The target is an Activator of Hsp90 ATPase homologue 1/2-like C-terminal domain-containing protein from the Bacteroidota/Chlorobiota group, possibly just one domain of it. Its site combines a helical stretch bearing methionines and charged residues with neighbouring strands and loops that present aromatic side chains.

Target sequence: MKSNLQFDFQVDKETNTVKVQREFAADLDLTWDAWTKPEILDQWWAPKPYKTVTKSMDFREGGMWLYYMISPEGDKHWCKNDYQTIHTKQNYSALDAFCDENGTTNTAMPRTLWTNTFTEQTADKTLVSIVAKYDSLADLEKVIEMGFKEGFTMALGNLDEVLANSK

The starting design was a 76-residue minibinder with an acidic N-terminal tail and three helices: DDDDDDDDLTEEELIERMARKADRLLERVLREVDEIGGELAERARREIRRAESARRTGYFFFIVLLQQVLVRFVRR

Backbone model:
Amino acid sequence: MKSNLQFDFQVDKETNTVKVQREFAADLDLTWDAWTKPEILDQWWAPKPYKTVTKSMDFREGGMWLYYMISPEGDKHWCKNDYQTIHTKQNYSALDAFCDENGTTNTAMPRTLWTNTFTEQTADKTLVSIVAKYDSLADLEKVIEMGFKEGFTMALGNLDEVLANSK
Amino acid sequence: DDDDDDDDLTEEELIERMARKADRLLERVLREVDEIGGELAERARREIRRAESARRTGYFFFIVLLQQVLVRFVRR
Repeated sequence: MKSNLQFDFQVDKETNTVKVQREFAADLDLTWDAWTKPEILDQWWAPKPYKTVTKSMDFREGGMWLYYMISPEGDKHWCKNDYQTIHTKQNYSALDAFCDENGTTNTAMPRTLWTNTFTEQTADKTLVSIVAKYDSLADLEKVIEMGFKEGFTMALGNLDEVLANSK
Repeated sequence: DDDDDDDDLTEEELIERMARKADRLLERVLREVDEIGGELAERARREIRRAESARRTGYFFFIVLLQQVLVRFVRR
């Protein structure tokens, strides 16, 4: 059966945020790497049956992660993260977007400001605290209707599988 | 007996929730497209049919594509 790893997903309509608390059975270094190394992100970031393929990743303040999620039929959906602040193995922030293959933002879709914080719980457990902020309540409601909760929950479960297999 | 805490949902339950969201959105999109009428509505219906393969693979990007139809053809 599953371990008793913490998971809480809250929608706060007053601040236009989604707040996630998710514990992982991995140390701080590996958990940080799971968000910051493309070879690990490619294994878990997309909800099944999609796979993530990184085109380029420059993990630094002002850098960009440009990638796509690809269906089994070969349909590509381009996305990016524009990195803002980075405090190595503590927290980072990034502004995401749906985009084209060149990283040009699709302005018809909401953007998310991610702030991800990594906290050691034990030598082999790490808590990731995620705040996803939207420009408006309408944008927040749109991404919830798009299935953000369901998709992201599936992706976090993919990471559990990746971490279990790295032992 | 369903758990009150959504963090215990199985992958199958998450897929079922996504499927229901997709069905509700599709119904709304088709209704709004029908109210536009004319050639713009026919173009929108064509885009919805093109999106249908995403529905079979998984619901996340089918929902994304339907939202794009709303923006492009219904709500600007």

All structures and binding effects here came from computation rather than measurement.

## Trial 1: A54Y, T57I, Q68T

With A54Y, T57I and Q68T, the binder was predicted to bind less readily than the starting design. In helix 2, A54 had grazed target Y50, while T57 lay against target S71, P72 and E73 and hydrogen-bonded to E73. Q68 in helix 3 had met target M109. Isoleucine lacks threonine's hydroxyl, but the variant could not be placed reliably, and no single edit could be blamed.

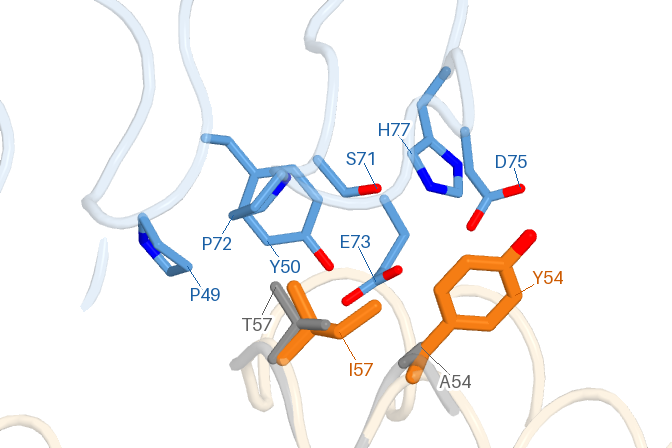
T57I and A54Y near target Y50, P72 and E73, with old side chains gray, new ones orange and target residues blue. These views use one predicted model apiece and draw its polar contacts as dashes; the discussion ignores those that don't recur across predictions.

## Trial 2: L14H, K21I, F61Y

L14H, K21I and F61Y were expected to impair binding severely. In helix 1, L14 had rested on target E150, T153 and M154, and K21 had hydrogen-bonded to the backbone of target I144. F61 in helix 3 had nestled against target Y50, M69 and H77. No dependable pose emerged. Adding polarity at two hydrophobic contacts could have hurt, as could removing the lysine's amine.

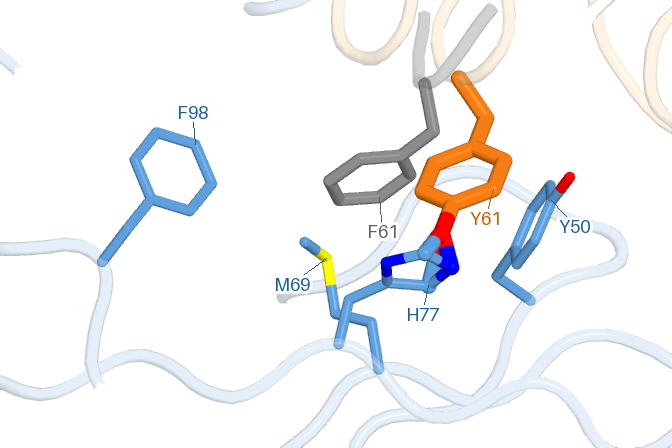
F61Y among target Y50, M69, H77 and F98.

## Trial 3: F61K, V71L

Set against the best design so far, the F61K and V71L variant was far inferior in predicted binding. Its placement was uncertain, but lysine would bring a charge among target Y50, M69 and H77, where shedding water is likely costly. Leucine might also have crowded target A108, which binder V71 had touched.

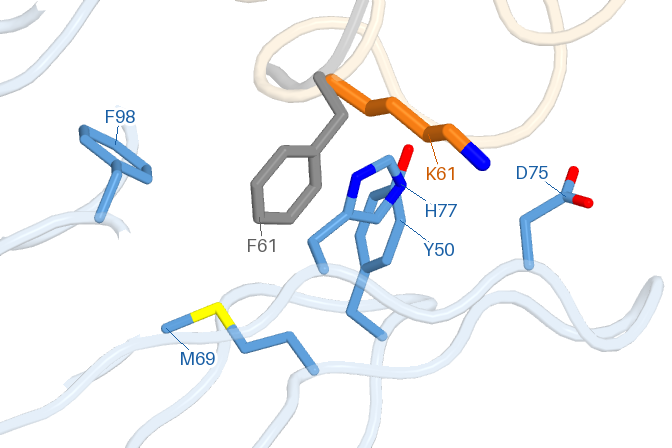
F61K laid onto the earlier design's pose, beside target Y50, M69, H77 and F98.

## Trial 4: F61L

Given F61L alone, the binder was predicted to bind less readily, and no convincing complex was found. Leucine is still hydrophobic, so greasiness was apparently insufficient here. The broad, flat phenyl ring probably fitted target Y50, M69 and H77 better than a smaller, branched side chain could.

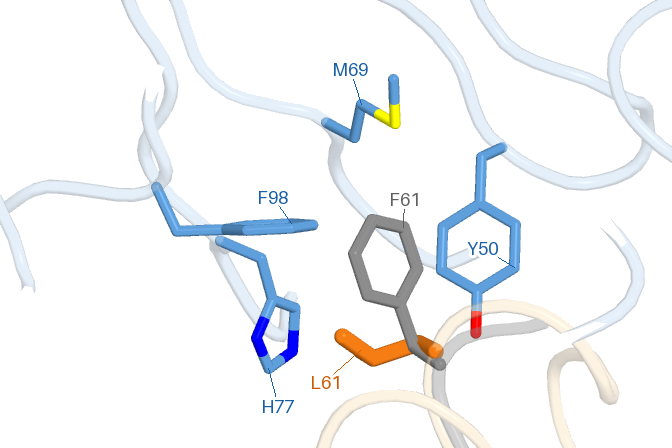
F61L beside target Y50, M69, H77 and F98.

## Trial 5: M18S

M18S sharply impaired predicted binding. The methionine had reached from helix 1 to target G147 and E150. Glycine leaves room on a helix surface for a partner's long side chain, and small, polar serine probably could not cover that space. The variant gave no trustworthy pose to confirm this.

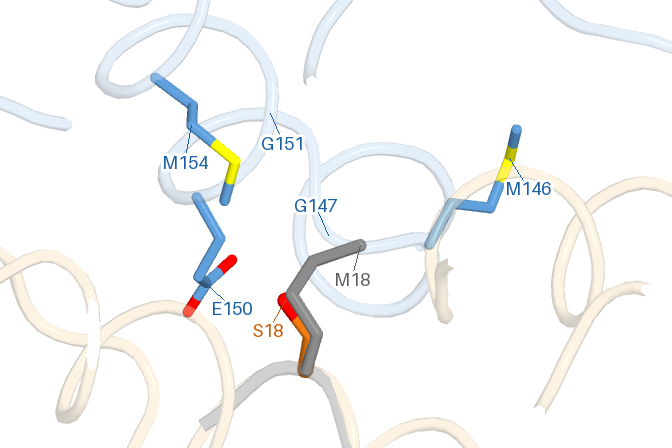
M18S facing target G147, E150 and M154.

## Trial 6: D7S

The D7S variant was about level with the best design so far in computed binding, and was not kept. Both aspartate and serine lay against target F7, suggesting that this tail contact did not need a negative charge.

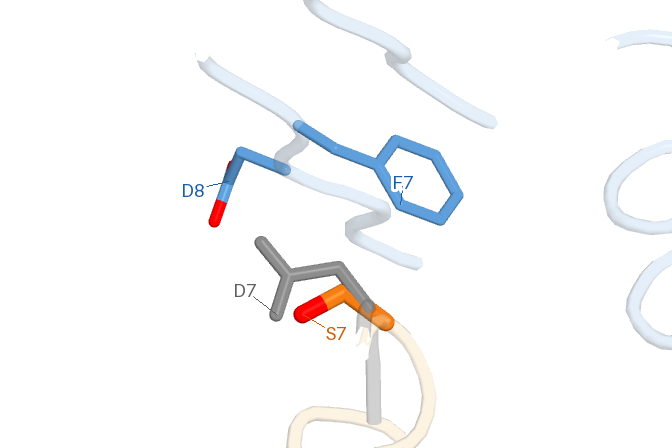
D7S next to target F7 and D8.

## Trial 7: L14I, R17N

Carrying L14I and R17N, the binder was predicted to bind much less readily, with no clear docking position. Binder R17 had formed a salt bridge with target E150, which short, neutral asparagine cannot replace. Isoleucine branches closer to the backbone than leucine and may have fitted poorly over target T153 and M154. Either edit could have been responsible.

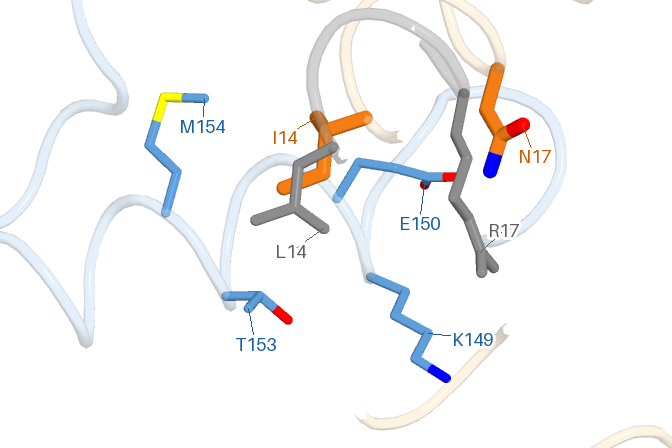
L14I and R17N opposite target K149, E150, T153 and M154.

## Trial 8: D6Y, K21R

D6Y with K21R was expected to weaken binding. Tyrosine removed the charge that had paired binder D6 with target K149. Arginine kept the charge of K21, but its broader tip may have been less suited to the backbone of target I144. The modelled complex was too uncertain to settle either idea.

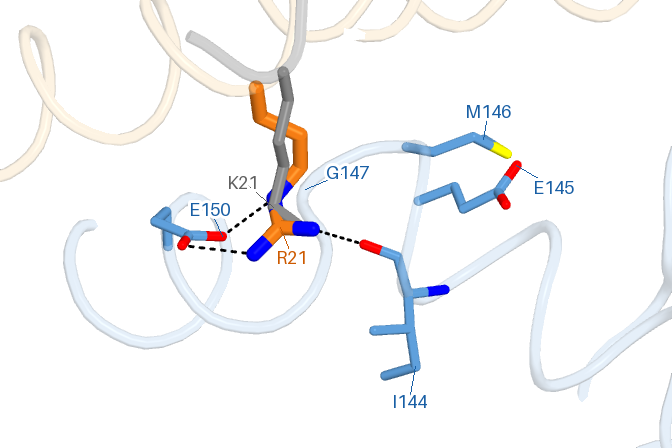
K21R near target I144, G147 and E150.

## Trial 9: K21R, G58N, I63F

Compared with the best design so far, the K21R, G58N and I63F variant was far inferior in modelled binding. Binder G58, in the loop before helix 3, had brushed target P49 and Y50, and I63 had leaned on target M146. All three edits added bulk, so crowding was plausible, though no reliable pose was available to show it.

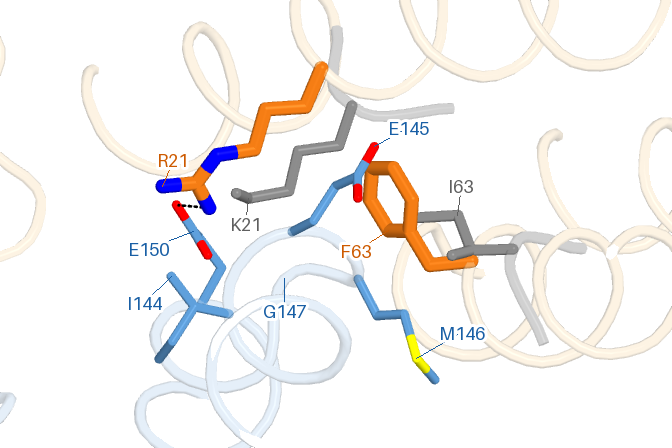
K21R and I63F around target I144, M146 and E150.

## Trial 10: L14Q, F60Y, F61L

With L14Q, F60Y and F61L, the binder was predicted to bind far less readily, and its position was unresolved. F61L alone had cost less, suggesting that the other edits added to the damage. Glutamine put a polar amide where L14 had covered target M154, while tyrosine added a hydroxyl to a ring that had only skimmed target M146 and G147. The starting design remained the best design so far.

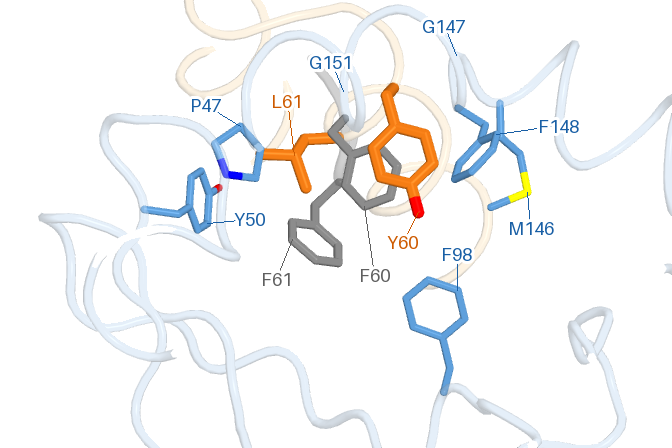
F61L and F60Y near target Y50, F98, M146 and G147.

## Trial 11: D6I, D7T

D6I and D7T improved predicted binding, and both were carried forward. I6 exchanged the salt bridge with target K149 for packing against that lysine, whose long side chain offers hydrocarbon surface. T7 kept target F7 and added target D8, where aspartate's charge may have been unwelcome.

Elsewhere, binder D2 gained a salt bridge with target K13 and a backbone hydrogen bond to target K149, while binder K21 lost contact with target G147. The tail seemed to settle better overall, though neither edit could be credited separately.

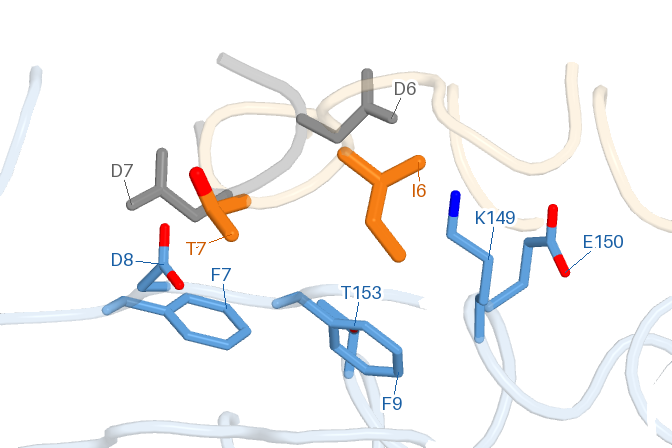
D7T and D6I alongside target F7, D8 and K149.

## Trial 12: E11N

Set against the new best design so far, the E11N variant was superior in computed binding and was kept. E11, at the start of helix 1, had hardly reached target K48 and M154. N11 packed against M154, and binder I15 joined it there. The shorter side chain may have let this end of the helix sit more snugly.

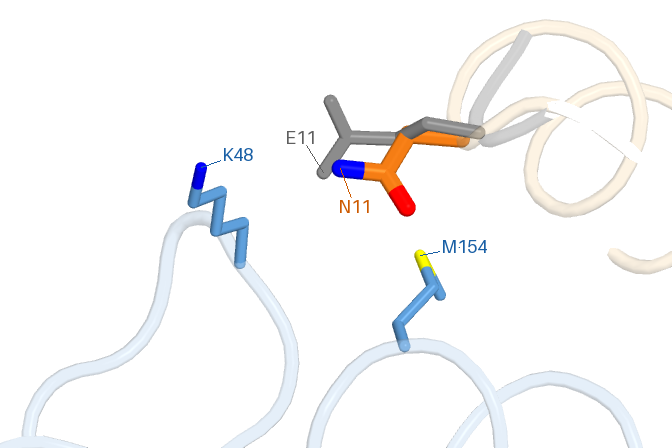
E11N beside target K48 and M154.

## Trial 13: G58I

After G58I, the binder was predicted to bind less readily. Glycine had only grazed target Y50, whereas isoleucine pressed on both P47 and Y50. Binder F60 also gained target M146, but T57 lost its packing with target E73, and Q67 with target M109. A bulky, branched residue may have strained the loop and shifted its neighbours at a cost the new contacts did not repay.

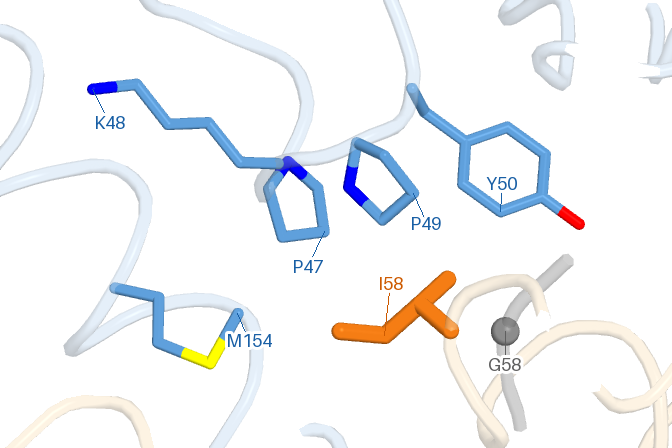
G58I near target P47, P49 and Y50.

## Trial 14: I6Y, R17N, T57H

I6Y, R17N and T57H were expected to impair binding greatly. Y6 stayed on target K149 and hydrogen-bonded to the backbone of E150, while H57 gave up target S71 but hydrogen-bonded to E73. N17 still touched target E150 without the salt bridge, and binder D2 lost its links to target K13 and K149. Those losses probably outweighed the gains. Both variants containing R17N fared badly, although that edit was not tested alone.

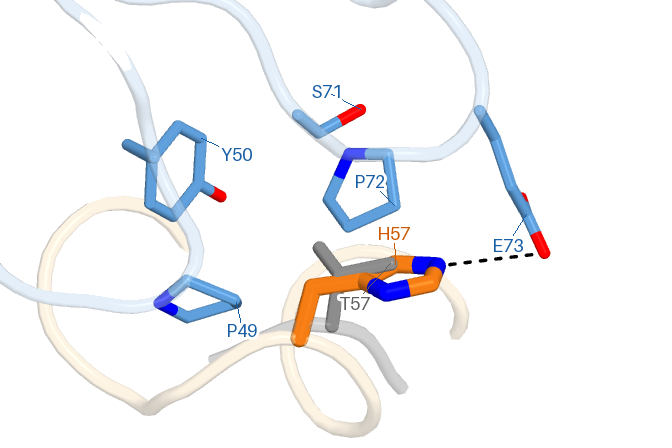
T57H beside target S71, P72 and E73.

## Trial 15: N11L, A54M

The N11L and A54M variant fell short of the best design so far in predicted binding. L11 retained target M154, and M54 reached target D75 and H77, where alanine had merely brushed Y50. Binder M18 and K21 gained contact with target G147, but I15 left target M154 and K21 lost a salt bridge with target E150. The edits may have nudged helix 1 into a poorer position.

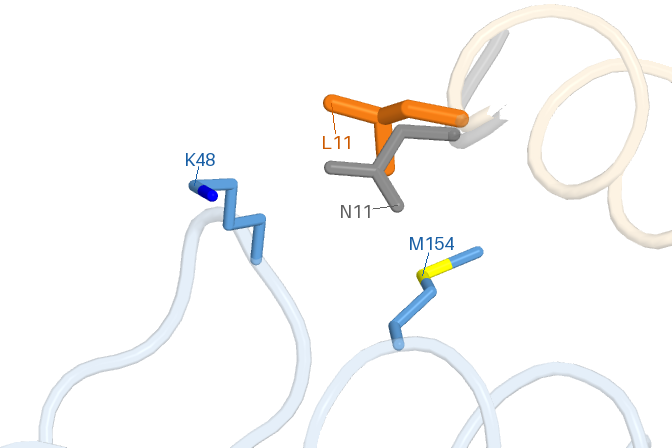
N11L next to target K48 and M154.

## Trial 16: N11D

With N11D, the binder was predicted to bind about as before, so N11 stayed. Aspartate kept target M154 and formed a salt bridge with target K48, but also approached the like charge of target E161. Binder F60 and F61 gained contacts, while Q67 lost a hydrogen bond to target E145. The gains and losses plausibly cancelled.

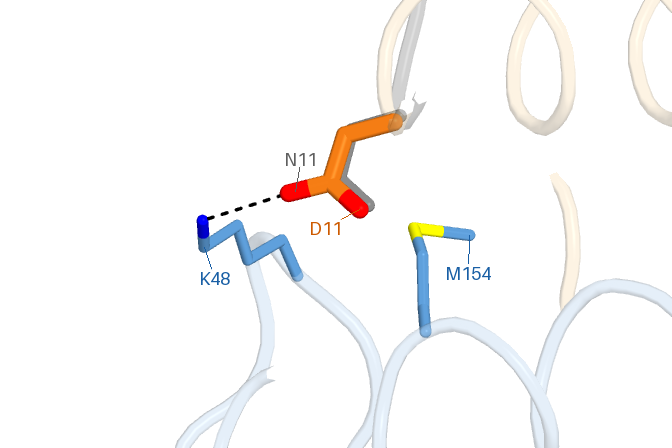
N11D near target K48 and M154.

## Trial 17: S53R, T57S, I63L

S53R, T57S and I63L improved modelled binding and were carried forward. S53 had lightly touched target D75, whereas R53 made no lasting target contact. S57 packed less widely than threonine but kept target P72 and hydrogen-bonded to E73. L63 remained on target M146.

Helix 3 also adjusted: F60 moved from target F98 to P47, F61 gained a backbone hydrogen bond to target Y50, V64 reached target M146, and Q67 left target M109. Better seating of this helix could explain the gain, but the edits' individual shares were unknown.

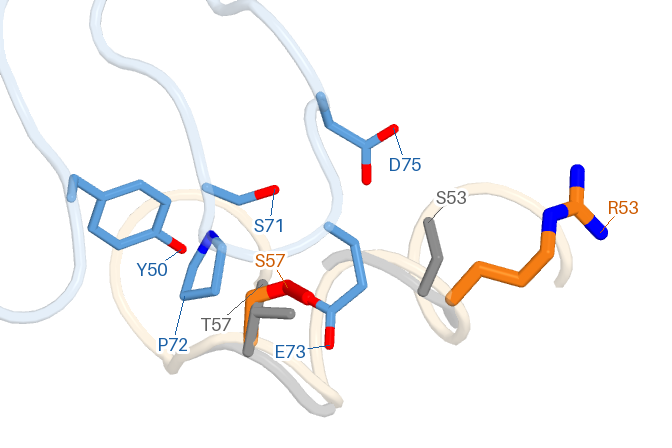
T57S and S53R near target P72, E73 and D75.

## The resulting design

The best design overall came from trial 17 and carried D6I, D7T, E11N, S53R, T57S and I63L. Its predicted binding was far better than that of the starting design, and its interface was modelled with confidence.

Final sequence: DDDDDITDLTNEELIERMARKADRLLERVLREVDEIGGELAERARREIRRAERARRSGYFFFLVLLQQVLVRFVRR

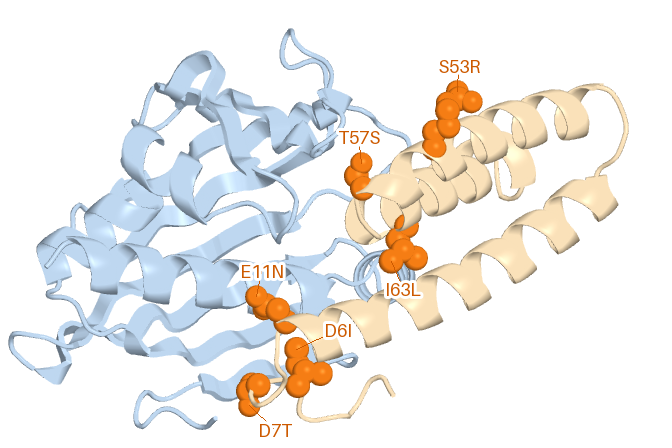
The final complex, with the target pale blue, the binder pale orange and side chains that differ from the start as orange spheres.

## What this target wants from a binder

The predictions favored keeping the hydrophobic centre of the interface. Single edits gave the clearest evidence: phenylalanine at binder position 61, against target Y50, M69, H77 and F98, outperformed leucine, and methionine at 18, against target E150, far outperformed serine. Combined edits suggested, less firmly, keeping L14 over target T153 and M154, and the positive R17 and K21 by target E150. In the final model, aliphatic L63 and V64 covered target M146, and R28 paired with target E145.

Around that centre, the predictions favored isoleucine and threonine together at binder positions 6 and 7, and a short polar residue, asparagine or aspartate, at 11. Serine at 57 supplied a hydrogen bond to target E73, though it was only tried alongside other edits.

The changes to avoid, on these predictions, were replacing the ring at 61, cutting 18 down to a small polar residue, putting bulk at G58 and probably removing the charge at 17. New contacts did not reliably improve computed binding when established ones were lost along the way.